Designing a nanobody against a bacterial TumE family toxin-antitoxin protein

Target, the TumE family protein: MKNWARCGMLIDLIEQYSAIVQSWTVTNFDREGEDFRLKAQIIFVDGSQLRIRQMVIDGRLLKYAYQWQTQEGDLIIRWDNATHWPEVATFPHHKHVARNQDVTVMPSRGAELALVLEEIALSIKIPPDTHRDEF

Starting nanobody, numbered sequentially along the chain: QVQLVESGGGLVQAEGSLRLSCLVSGDTSGIIFSGWYRQAPGKQREFVARILILGTTQYADSVRGRFTISKDNSKKTLYLQMGSLQPEDTAVYYCRLQGRSDYWGQGTQVTVSS

Backbone model:
């Protein structure tokens, strides 16, 4: 897959989820032959942010890290494929979920940013109970 | 411009079933959430169920296990299958699409008799 196709996928996703996006930027894009690294940031309408890192080798996504954090920089969820968690059913894919100073490693549905943005959209717009809202 | 038309409401006996449909017309670019809300007499409008672009679903606790939301993109239709209906489910049910813009249907009455 060409590196421009990867960037185009990010832009298309941001457009689809534009209702929750305040701003975004590509902070770094390094290409070396068939390989590239992408660093990007999305700021959401609630002030939280998603930091995106991808490393592509021979057209394949080898490493990724997506870190969702509060405006203050506190971790909410980090999705990545580092190989430190072989006990997780989705190995090497996993997520770190922060709750009241604790971080739990859980199964993750994989490397697709669309799944990450869908999960974030659920958390930003509507609490999961009998709450009445304007969404 | 988007328009939403609900159908399938009516009178049904307790423990019965009903399927609501929401026919969607127009350009739905930028819509993230497709869902159903309801408003019972004398109460505030409340969330029932929603389905996101990739098919992830979410339900209010009061309907989980009894209601199923789904969509058929080829028919441009959002569905709410309601089972094990109780008198407490009596309400006007509204289809809603939300994202870059926020669209509501006109509502369809569901009445569950004992």
């Amino acid at each position: 897959m060409k590196n421009w196709a990867r960037c185009g996928m990010l832009i298309d996703l941001i457009e689809q989820y534009s209702a929750i996006v305040q701003s975004w930027t590509v902070t770094n894009f390094d290409r070396e032959g068939e390989d590239f690294r992408l660093k990007a940031q999305i700021i959401f309408v609630d002030g939280s942010q998603l930091r995106i890192r991808q490393m592509v080798i021979d057209g394949r996504l080898l490493k990724y890290a997506y870190q969702w954090q509060t405006q203050e920089g506190d971790l909410i969820i980090r999705w990545d494929n580092a190989t430190h968690w072989p006990e997780v059913a989705t190995f090497p894919h996993h997520k770190h979920v922060a709750r009241n100073q604790d971080v739990t490693v859980m199964p993750s549905r994989g490397a697709e940013l669309a799944l990450v943005l869908e999960e974030i959209a659920l958390s930003i717009k509507i609490p999961p109970d009998t709450h009445r809202d304007e969404f | 411009q988007v328009q939403l038309v609900e159908s399938g409401g009516g009178l049904v006996q307790a423990e019965g079933s009903l399927r609501l449909s929401c026919l969607v017309s127009g350009d739905t670019s930028g819509i993230i959430f497709s869902g159903w809300y309801r408003q019972a007499p004398g109460k505030q409008r409340e969330f029932v169920a929603r389905i996101l672009i990739l098919g992830t679903t979410q339900y209010a606790d009061s309907v989980r296990g009894r209601f199923t939301i789904s969509k058929d993109n080829s028919k441009k239709t959002l569905y709410l299958q309601m089972g094990s209906l109780q008198p407490e489910d009596t309400a006007v049910y509204y289809c809603r699409l939300q994202g870059r813009s926020d669209y509501w249907g006109q509502g369809t009455q569901v009445t569950v008799s004992s």

All structures and binding changes here come from computer prediction, and none is measured.

Mutant 1. Q: Could you say whether leucine in place of Phe33, phenylalanine in place of Leu54 and phenylalanine in place of Gly99 favour binding? A: No, they are predicted to be very unfavourable, and no reliable complex emerges. In the starting nanobody, Phe33 in CDR1 rests on target Ala121, and Gly99 in CDR3 grazes target Ala19. Leu54 in CDR2 sits against target Ala114, Leu115 and Glu118, with a backbone hydrogen bond to Glu118. The new rings may crowd these helical surfaces, but no single edit can be blamed.

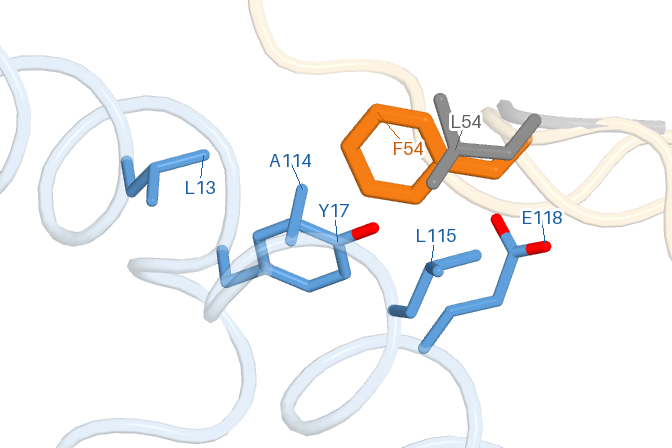
Phenylalanine in place of Leu54, overlaid on the earlier pose near target Ala114, Leu115 and Glu118, with the old side chain gray, the new one orange and the target blue. Only one of the repeated predictions is pictured each time, with dashes for its possible hydrogen bonds; only those that persist from model to model count as bonds in the text.

Mutant 2. Q: Would phenylalanine in place of Leu52 and proline in place of Gly55 tighten or loosen the grip? A: Loosen it greatly, the prediction says, leaving the placement uncertain. Leu52 lies against target Glu118 and Leu122, while Gly55 only brushes Glu118. A ring may be too bulky here, or proline may deny CDR2 a turn that glycine allows.

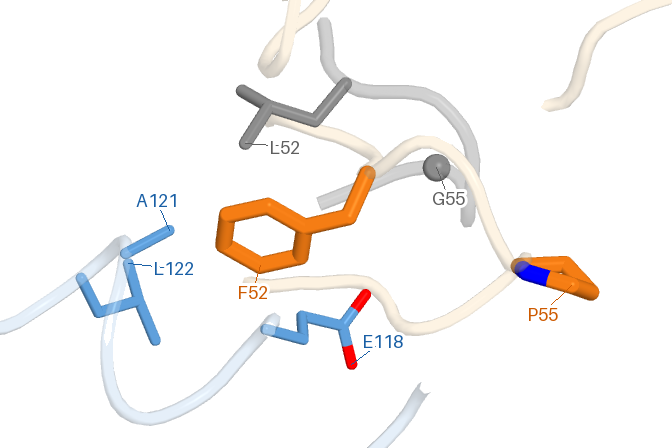
Phenylalanine in place of Leu52 and proline in place of Gly55, near target Glu118 and Leu122.

Mutant 3. Q: True or false: glycine in place of Phe33 with glutamine in place of Ile53 would outperform the current lead, still the starting design? A: False, it is expected to underperform by far, and it finds no dependable pose. Phe33 covers target Ala121, and Ile53 nestles against target Gln16 and Tyr17 while its backbone bonds to target Glu118. Deleting one nonpolar side chain and making the other polar plausibly strips away hydrophobic packing.

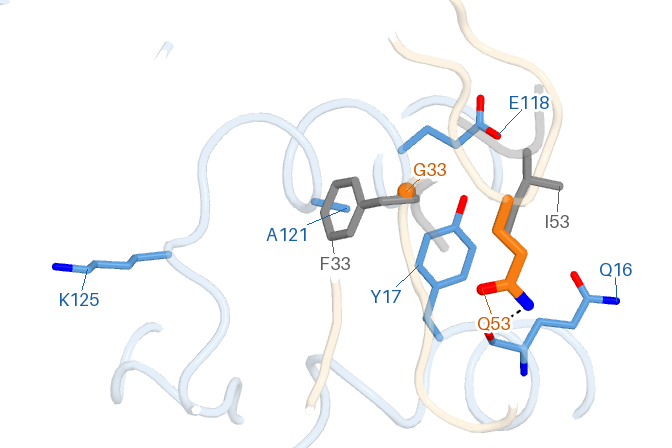
Glutamine in place of Ile53 and glycine in place of Phe33, near target Gln16, Tyr17 and Ala121.

Mutant 4. Q: Does binding survive tryptophan in place of Ile32, isoleucine in place of Phe33 and glutamate in place of Thr56 intact? A: No, predicted binding weakens sharply, with no trustworthy arrangement. Ile32 fits against target Tyr17, Ala19 and Ile20, where tryptophan may lack room, and Phe33 gives up its ring. Thr56 hydrogen-bonds to target Glu118, which a glutamate would probably repel.

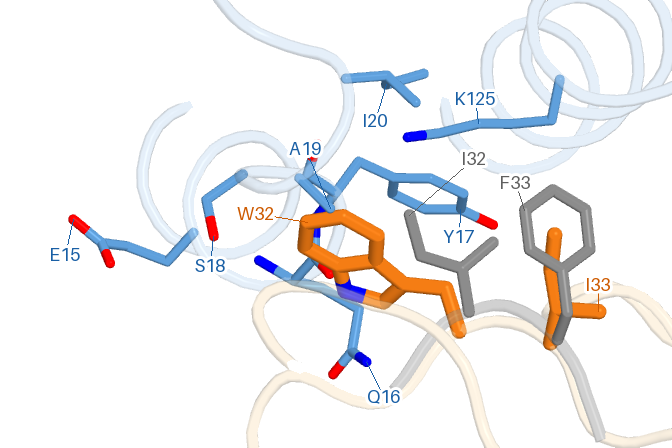
Tryptophan in place of Ile32 and isoleucine in place of Phe33, overlaid on the earlier pose near target Tyr17, Ala19 and Ile20.

Mutant 5. Q: Consider lysine in place of Ser29 and tyrosine in place of Gly30. Do they raise, lower or preserve binding? A: They raise it in the model, and this becomes the current lead. These CDR1 positions previously offered only a glancing touch from Gly30 to target Gln16. Now Tyr30 leans on target Glu15, and Lys29 skims Glu15 and Gln16. The added surface and a positive charge near an acid may both help. They evidently come at a tolerable cost, as the nanobody shifts, Arg100 loses its bond to the target Glu15 backbone, and Asp102 nears the like-charged target Asp129.

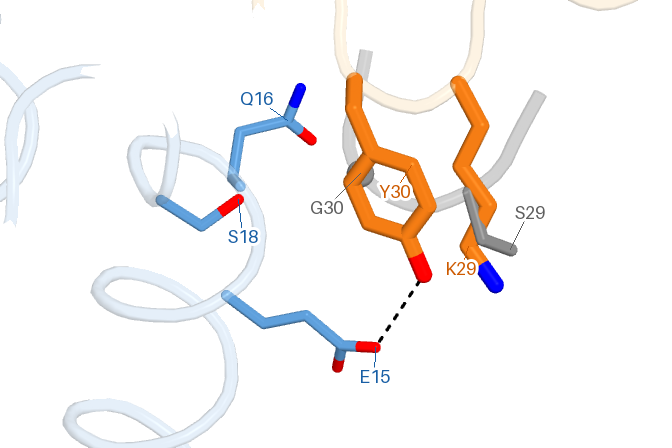
Tyrosine in place of Gly30 and lysine in place of Ser29, near target Glu15 and Gln16.

Mutant 6. Q: Is binding preserved with phenylalanine in place of Leu52 and isoleucine in place of Leu54? A: No, computed binding is greatly reduced, and the docking is unresolved. Both leucines press on the target helix around Glu118. A ring at 52 again accompanies a large drop, suggesting limited space, although isoleucine's branching near the backbone could also upset the fit at 54.

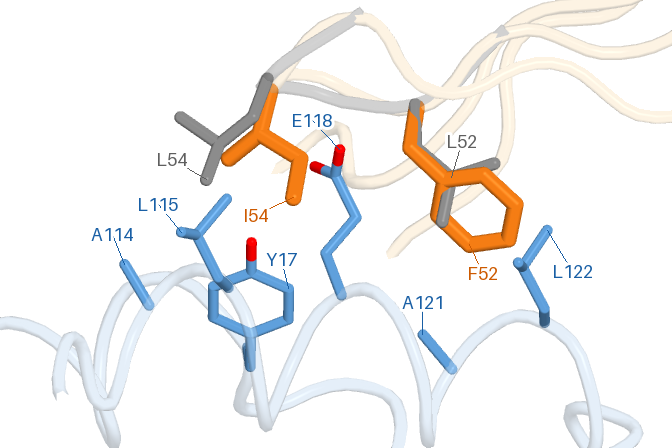
Isoleucine in place of Leu54 and phenylalanine in place of Leu52, overlaid on the earlier pose near target Leu115, Glu118 and Leu122.

Mutant 7. Q: Are alanine in place of Leu52, leucine in place of Ile53 and lysine in place of Arg100 a favourable change? A: Yes, the prediction is favourable, and all three carry forward. Ala52 still reaches target Glu118 and Leu122. Leu53 keeps target Gln16 and the backbone bond to Glu118 but leaves Tyr17, and Lys100 lacks arginine's hydrogen bond to target Ser18. Tyr30 and the Ile31 backbone engage target Gln16 and Phe33 gains target Leu122, while Ile32 leaves target Ala19 and Ile20. A smaller residue at 52 may let the loops seat better, though it is not tested alone.

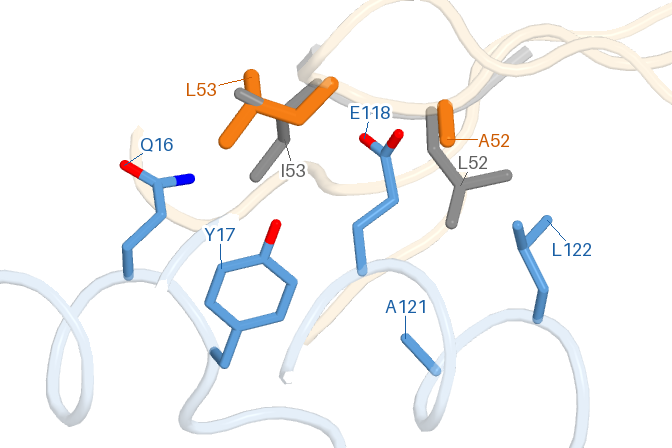
Leucine in place of Ile53 and alanine in place of Leu52, near target Gln16, Glu118 and Leu122.

Mutant 8. Q: Would leucine in place of Ile32 tighten or loosen the grip? A: Neither, by this prediction, so the current lead stands. Ile32 contacts target Tyr17 and Ile126, whereas leucine keeps Tyr17 and trades Ile126 for Gln16. Framework Tyr94 also loses target Phe135. Either similarly sized aliphatic side chain appears to serve here.

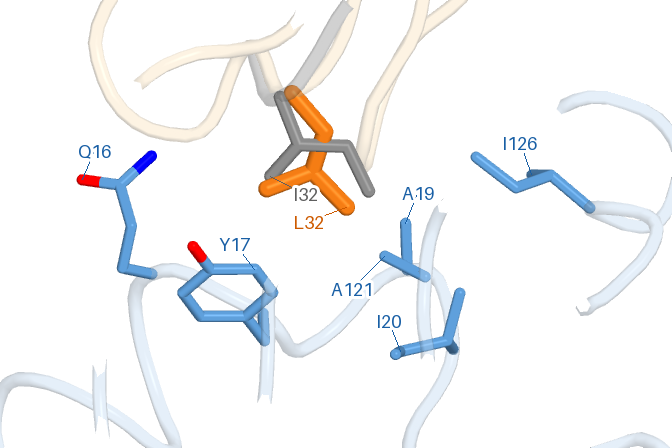
Leucine in place of Ile32, near target Gln16, Tyr17 and Ile126.

Mutant 9. Q: True or false: asparagine in place of Ile31, serine in place of Ile32 and valine in place of Tyr103 would beat the current lead? A: False, it is predicted to fall far behind, without a credible binding mode. Ile31 bonds to target Gln16 through its backbone, and Tyr103 hardly meets target Asp133. A likely culprit is small, polar serine, which cannot match Ile32's packing against target Tyr17 and Ile126, but the other edits may contribute.

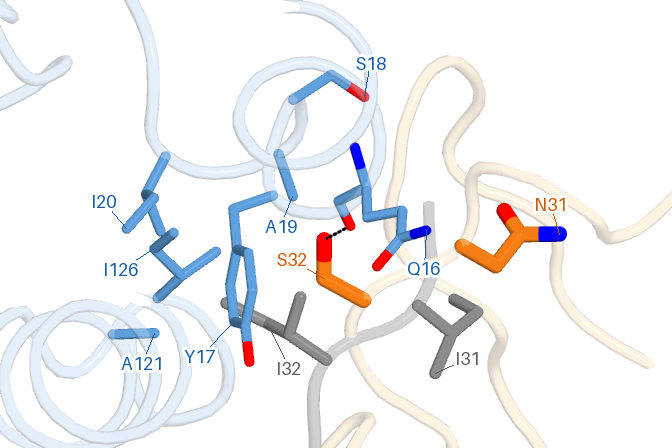
Serine in place of Ile32 and asparagine in place of Ile31, near target Gln16, Tyr17 and Ile126.

Mutant 10. Q: Does binding survive glutamine in place of Arg50, leucine in place of Ser101 and isoleucine in place of Tyr103? A: Yes, it is modelled as about the same, and the edits are not kept. Arg50's hydrogen bond to the target Leu122 backbone dwindles to a light touch. Positions 101 and 103 lose faint contacts with target Asp129 and Asp133, and Arg45, Tyr94 and Trp104 release target Phe135. These contacts seem dispensable in this pose.

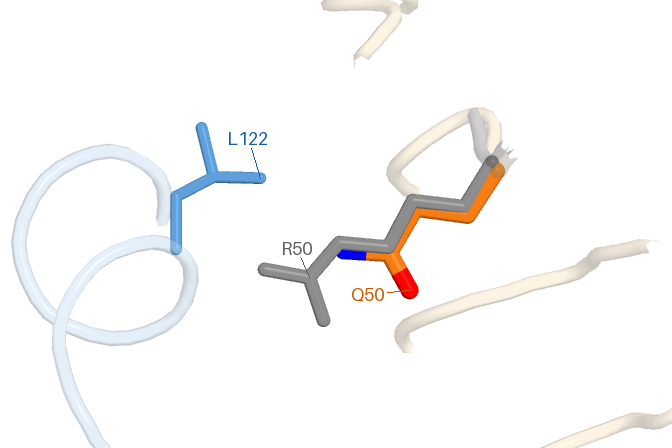
Glutamine in place of Arg50, near target Leu122.

Mutant 11. Q: Consider proline in place of Ala52 and alanine in place of Leu54. Do they raise, lower or preserve binding? A: They lower predicted binding. Pro52 keeps target Glu118 but loses Leu122. Ala54 retains target Ala114 and the backbone bond, but no longer packs against Leu115 or Glu118. The nanobody moves, making some new CDR1 contacts while Ile31 and Arg50 lose their hydrogen bonds. Thinner nonpolar coverage of the helix may explain the drop.

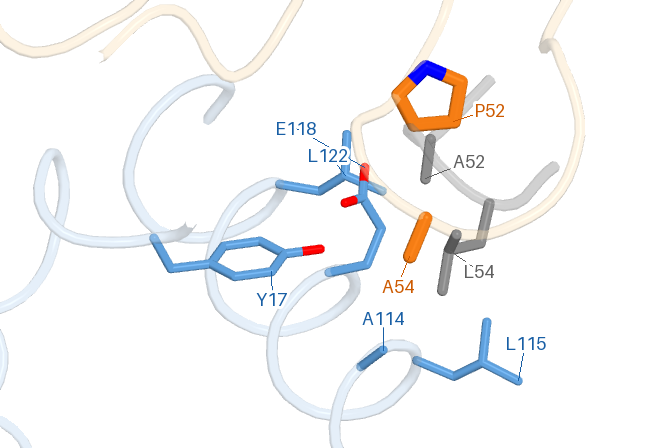
Alanine in place of Leu54 and proline in place of Ala52, near target Ala114, Leu115, Glu118 and Leu122.

Mutant 12. Q: Is binding preserved with glutamine in place of Arg96? A: Preserved and improved, according to the prediction, making this the current lead. Neither residue at this CDR3 position steadily touches the target, so the effect is presumably indirect. The pose changes: Phe33 meets target Lys125, Arg50 bonds to that residue's backbone, and framework Phe47 settles on target Pro127. Meanwhile Tyr30, Phe33 and Arg45 lose target Gln16, Ile126 and Phe135, respectively. The contacts do not reveal why the nanobody moves.

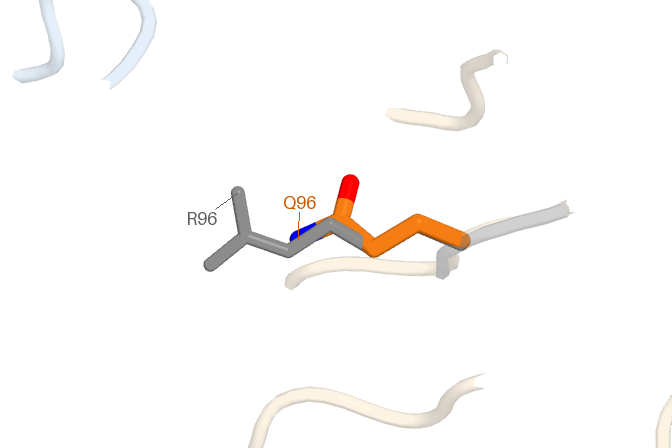
Glutamine in place of Arg96, with the old binder overlaid on the new pose and no target residue near enough to draw.

Mutant 13. Q: Could you say whether leucine in place of Ile32, tyrosine in place of Phe33 and isoleucine in place of Leu54 are favourable? A: No, they are computed to be strongly unfavourable. Yet Leu32 adds target Ala19 and Ile20, Tyr33 bonds to the target Ala121 backbone while exchanging Lys125 for Ile126, and Ile54 keeps leucine's partners. These local contacts do not explain the loss. It may lie in the shifted pose, which takes Phe47 and Arg50 off target Pro127 and breaks Arg50's bond to target Lys125.

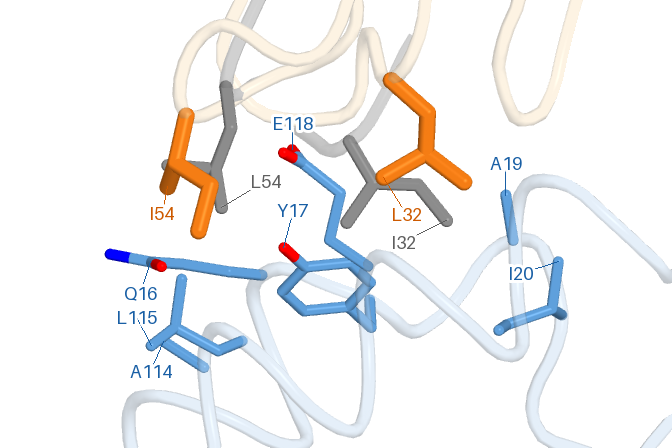
Isoleucine in place of Leu54 and leucine in place of Ile32, near target Tyr17, Ala19, Leu115 and Glu118.

Mutant 14. Q: Would histidine in place of Ile31, arginine in place of Ala52 and tyrosine in place of Lys100 tighten or loosen the grip? A: Loosen it severely in the model, which cannot place the nanobody with confidence. In the current lead, Ile31's backbone bonds to target Gln16, Lys100 grazes target Ser18 and Ala19, and Ala52 tucks against target Glu118. Arginine could in principle pair with that acid, but its bulk may not fit, and either new ring could also interfere.

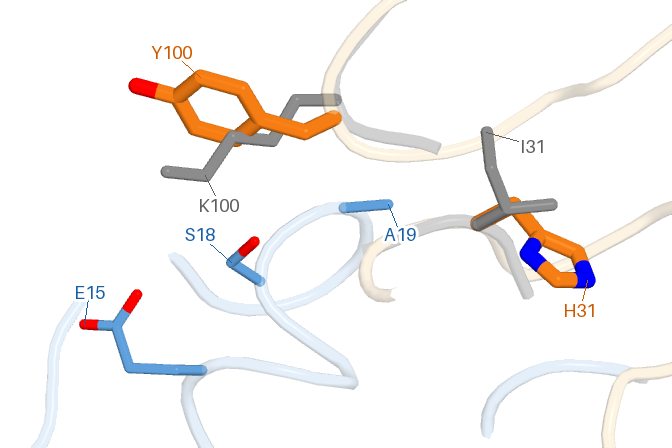
Tyrosine in place of Lys100 and histidine in place of Ile31, overlaid on the earlier pose near target Glu15, Ser18 and Ala19.

Mutant 15. Q: True or false: aspartate in place of Gly55 would outperform the current lead? A: False, the two are predicted to roughly tie, so glycine stays. Both residues only brush target Glu118, and the aspartate probably points far enough away to escape repulsion.

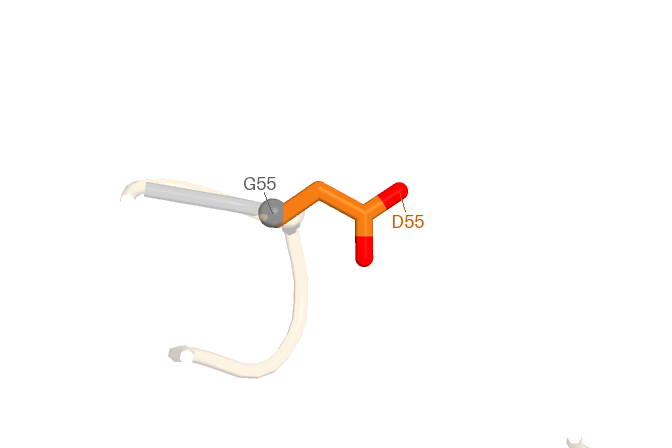
Aspartate in place of Gly55, with no target residue near enough to draw.

The best design is mutant 12, which carries Lys29, Tyr30, Ala52, Leu53, Gln96 and Lys100. It is predicted to bind far better than the start, with moderate confidence in its interface.

Final nanobody: QVQLVESGGGLVQAEGSLRLSCLVSGDTKYIIFSGWYRQAPGKQREFVARIALLGTTQYADSVRGRFTISKDNSKKTLYLQMGSLQPEDTAVYYCQLQGKSDYWGQGTQVTVSS

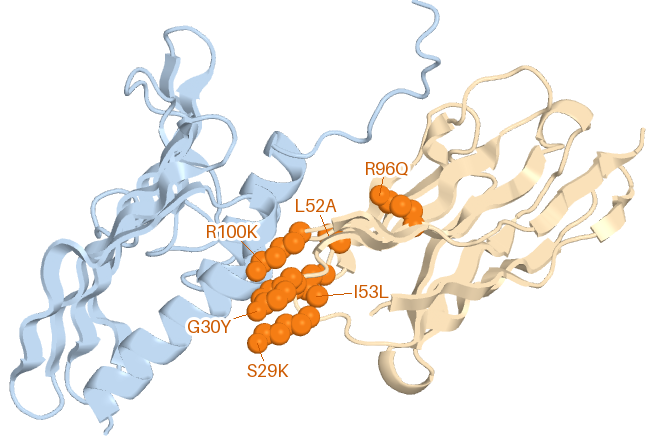
The final complex, with the target pale blue, the binder pale orange and side chains that differ from the start as orange spheres.

What does this target want? The predictions favour mostly nonpolar coverage of two helical stretches. At target Glu15 to Tyr17, they favour Tyr30 with Lys29 alongside, a backbone hydrogen bond from position 31, and medium aliphatic side chains at 32 and 53. At target Ala114 to Leu122, they favour Phe33, a small residue at 52 and Leu54, with Thr56 and the backbone of 54 bonding to target Glu118. Neutral glutamine at 96 is preferred to arginine, and accompanies a pose in which Tyr37, Phe47 and Arg50 hold the target loop from Lys125 to Pro128.

The predictions argue against bulk at 52, tryptophan or serine at 32, proline in CDR2, an acid at 56, and replacing Phe33 or Leu54. Each of those changes comes bundled with others, so the individual warnings remain inferences.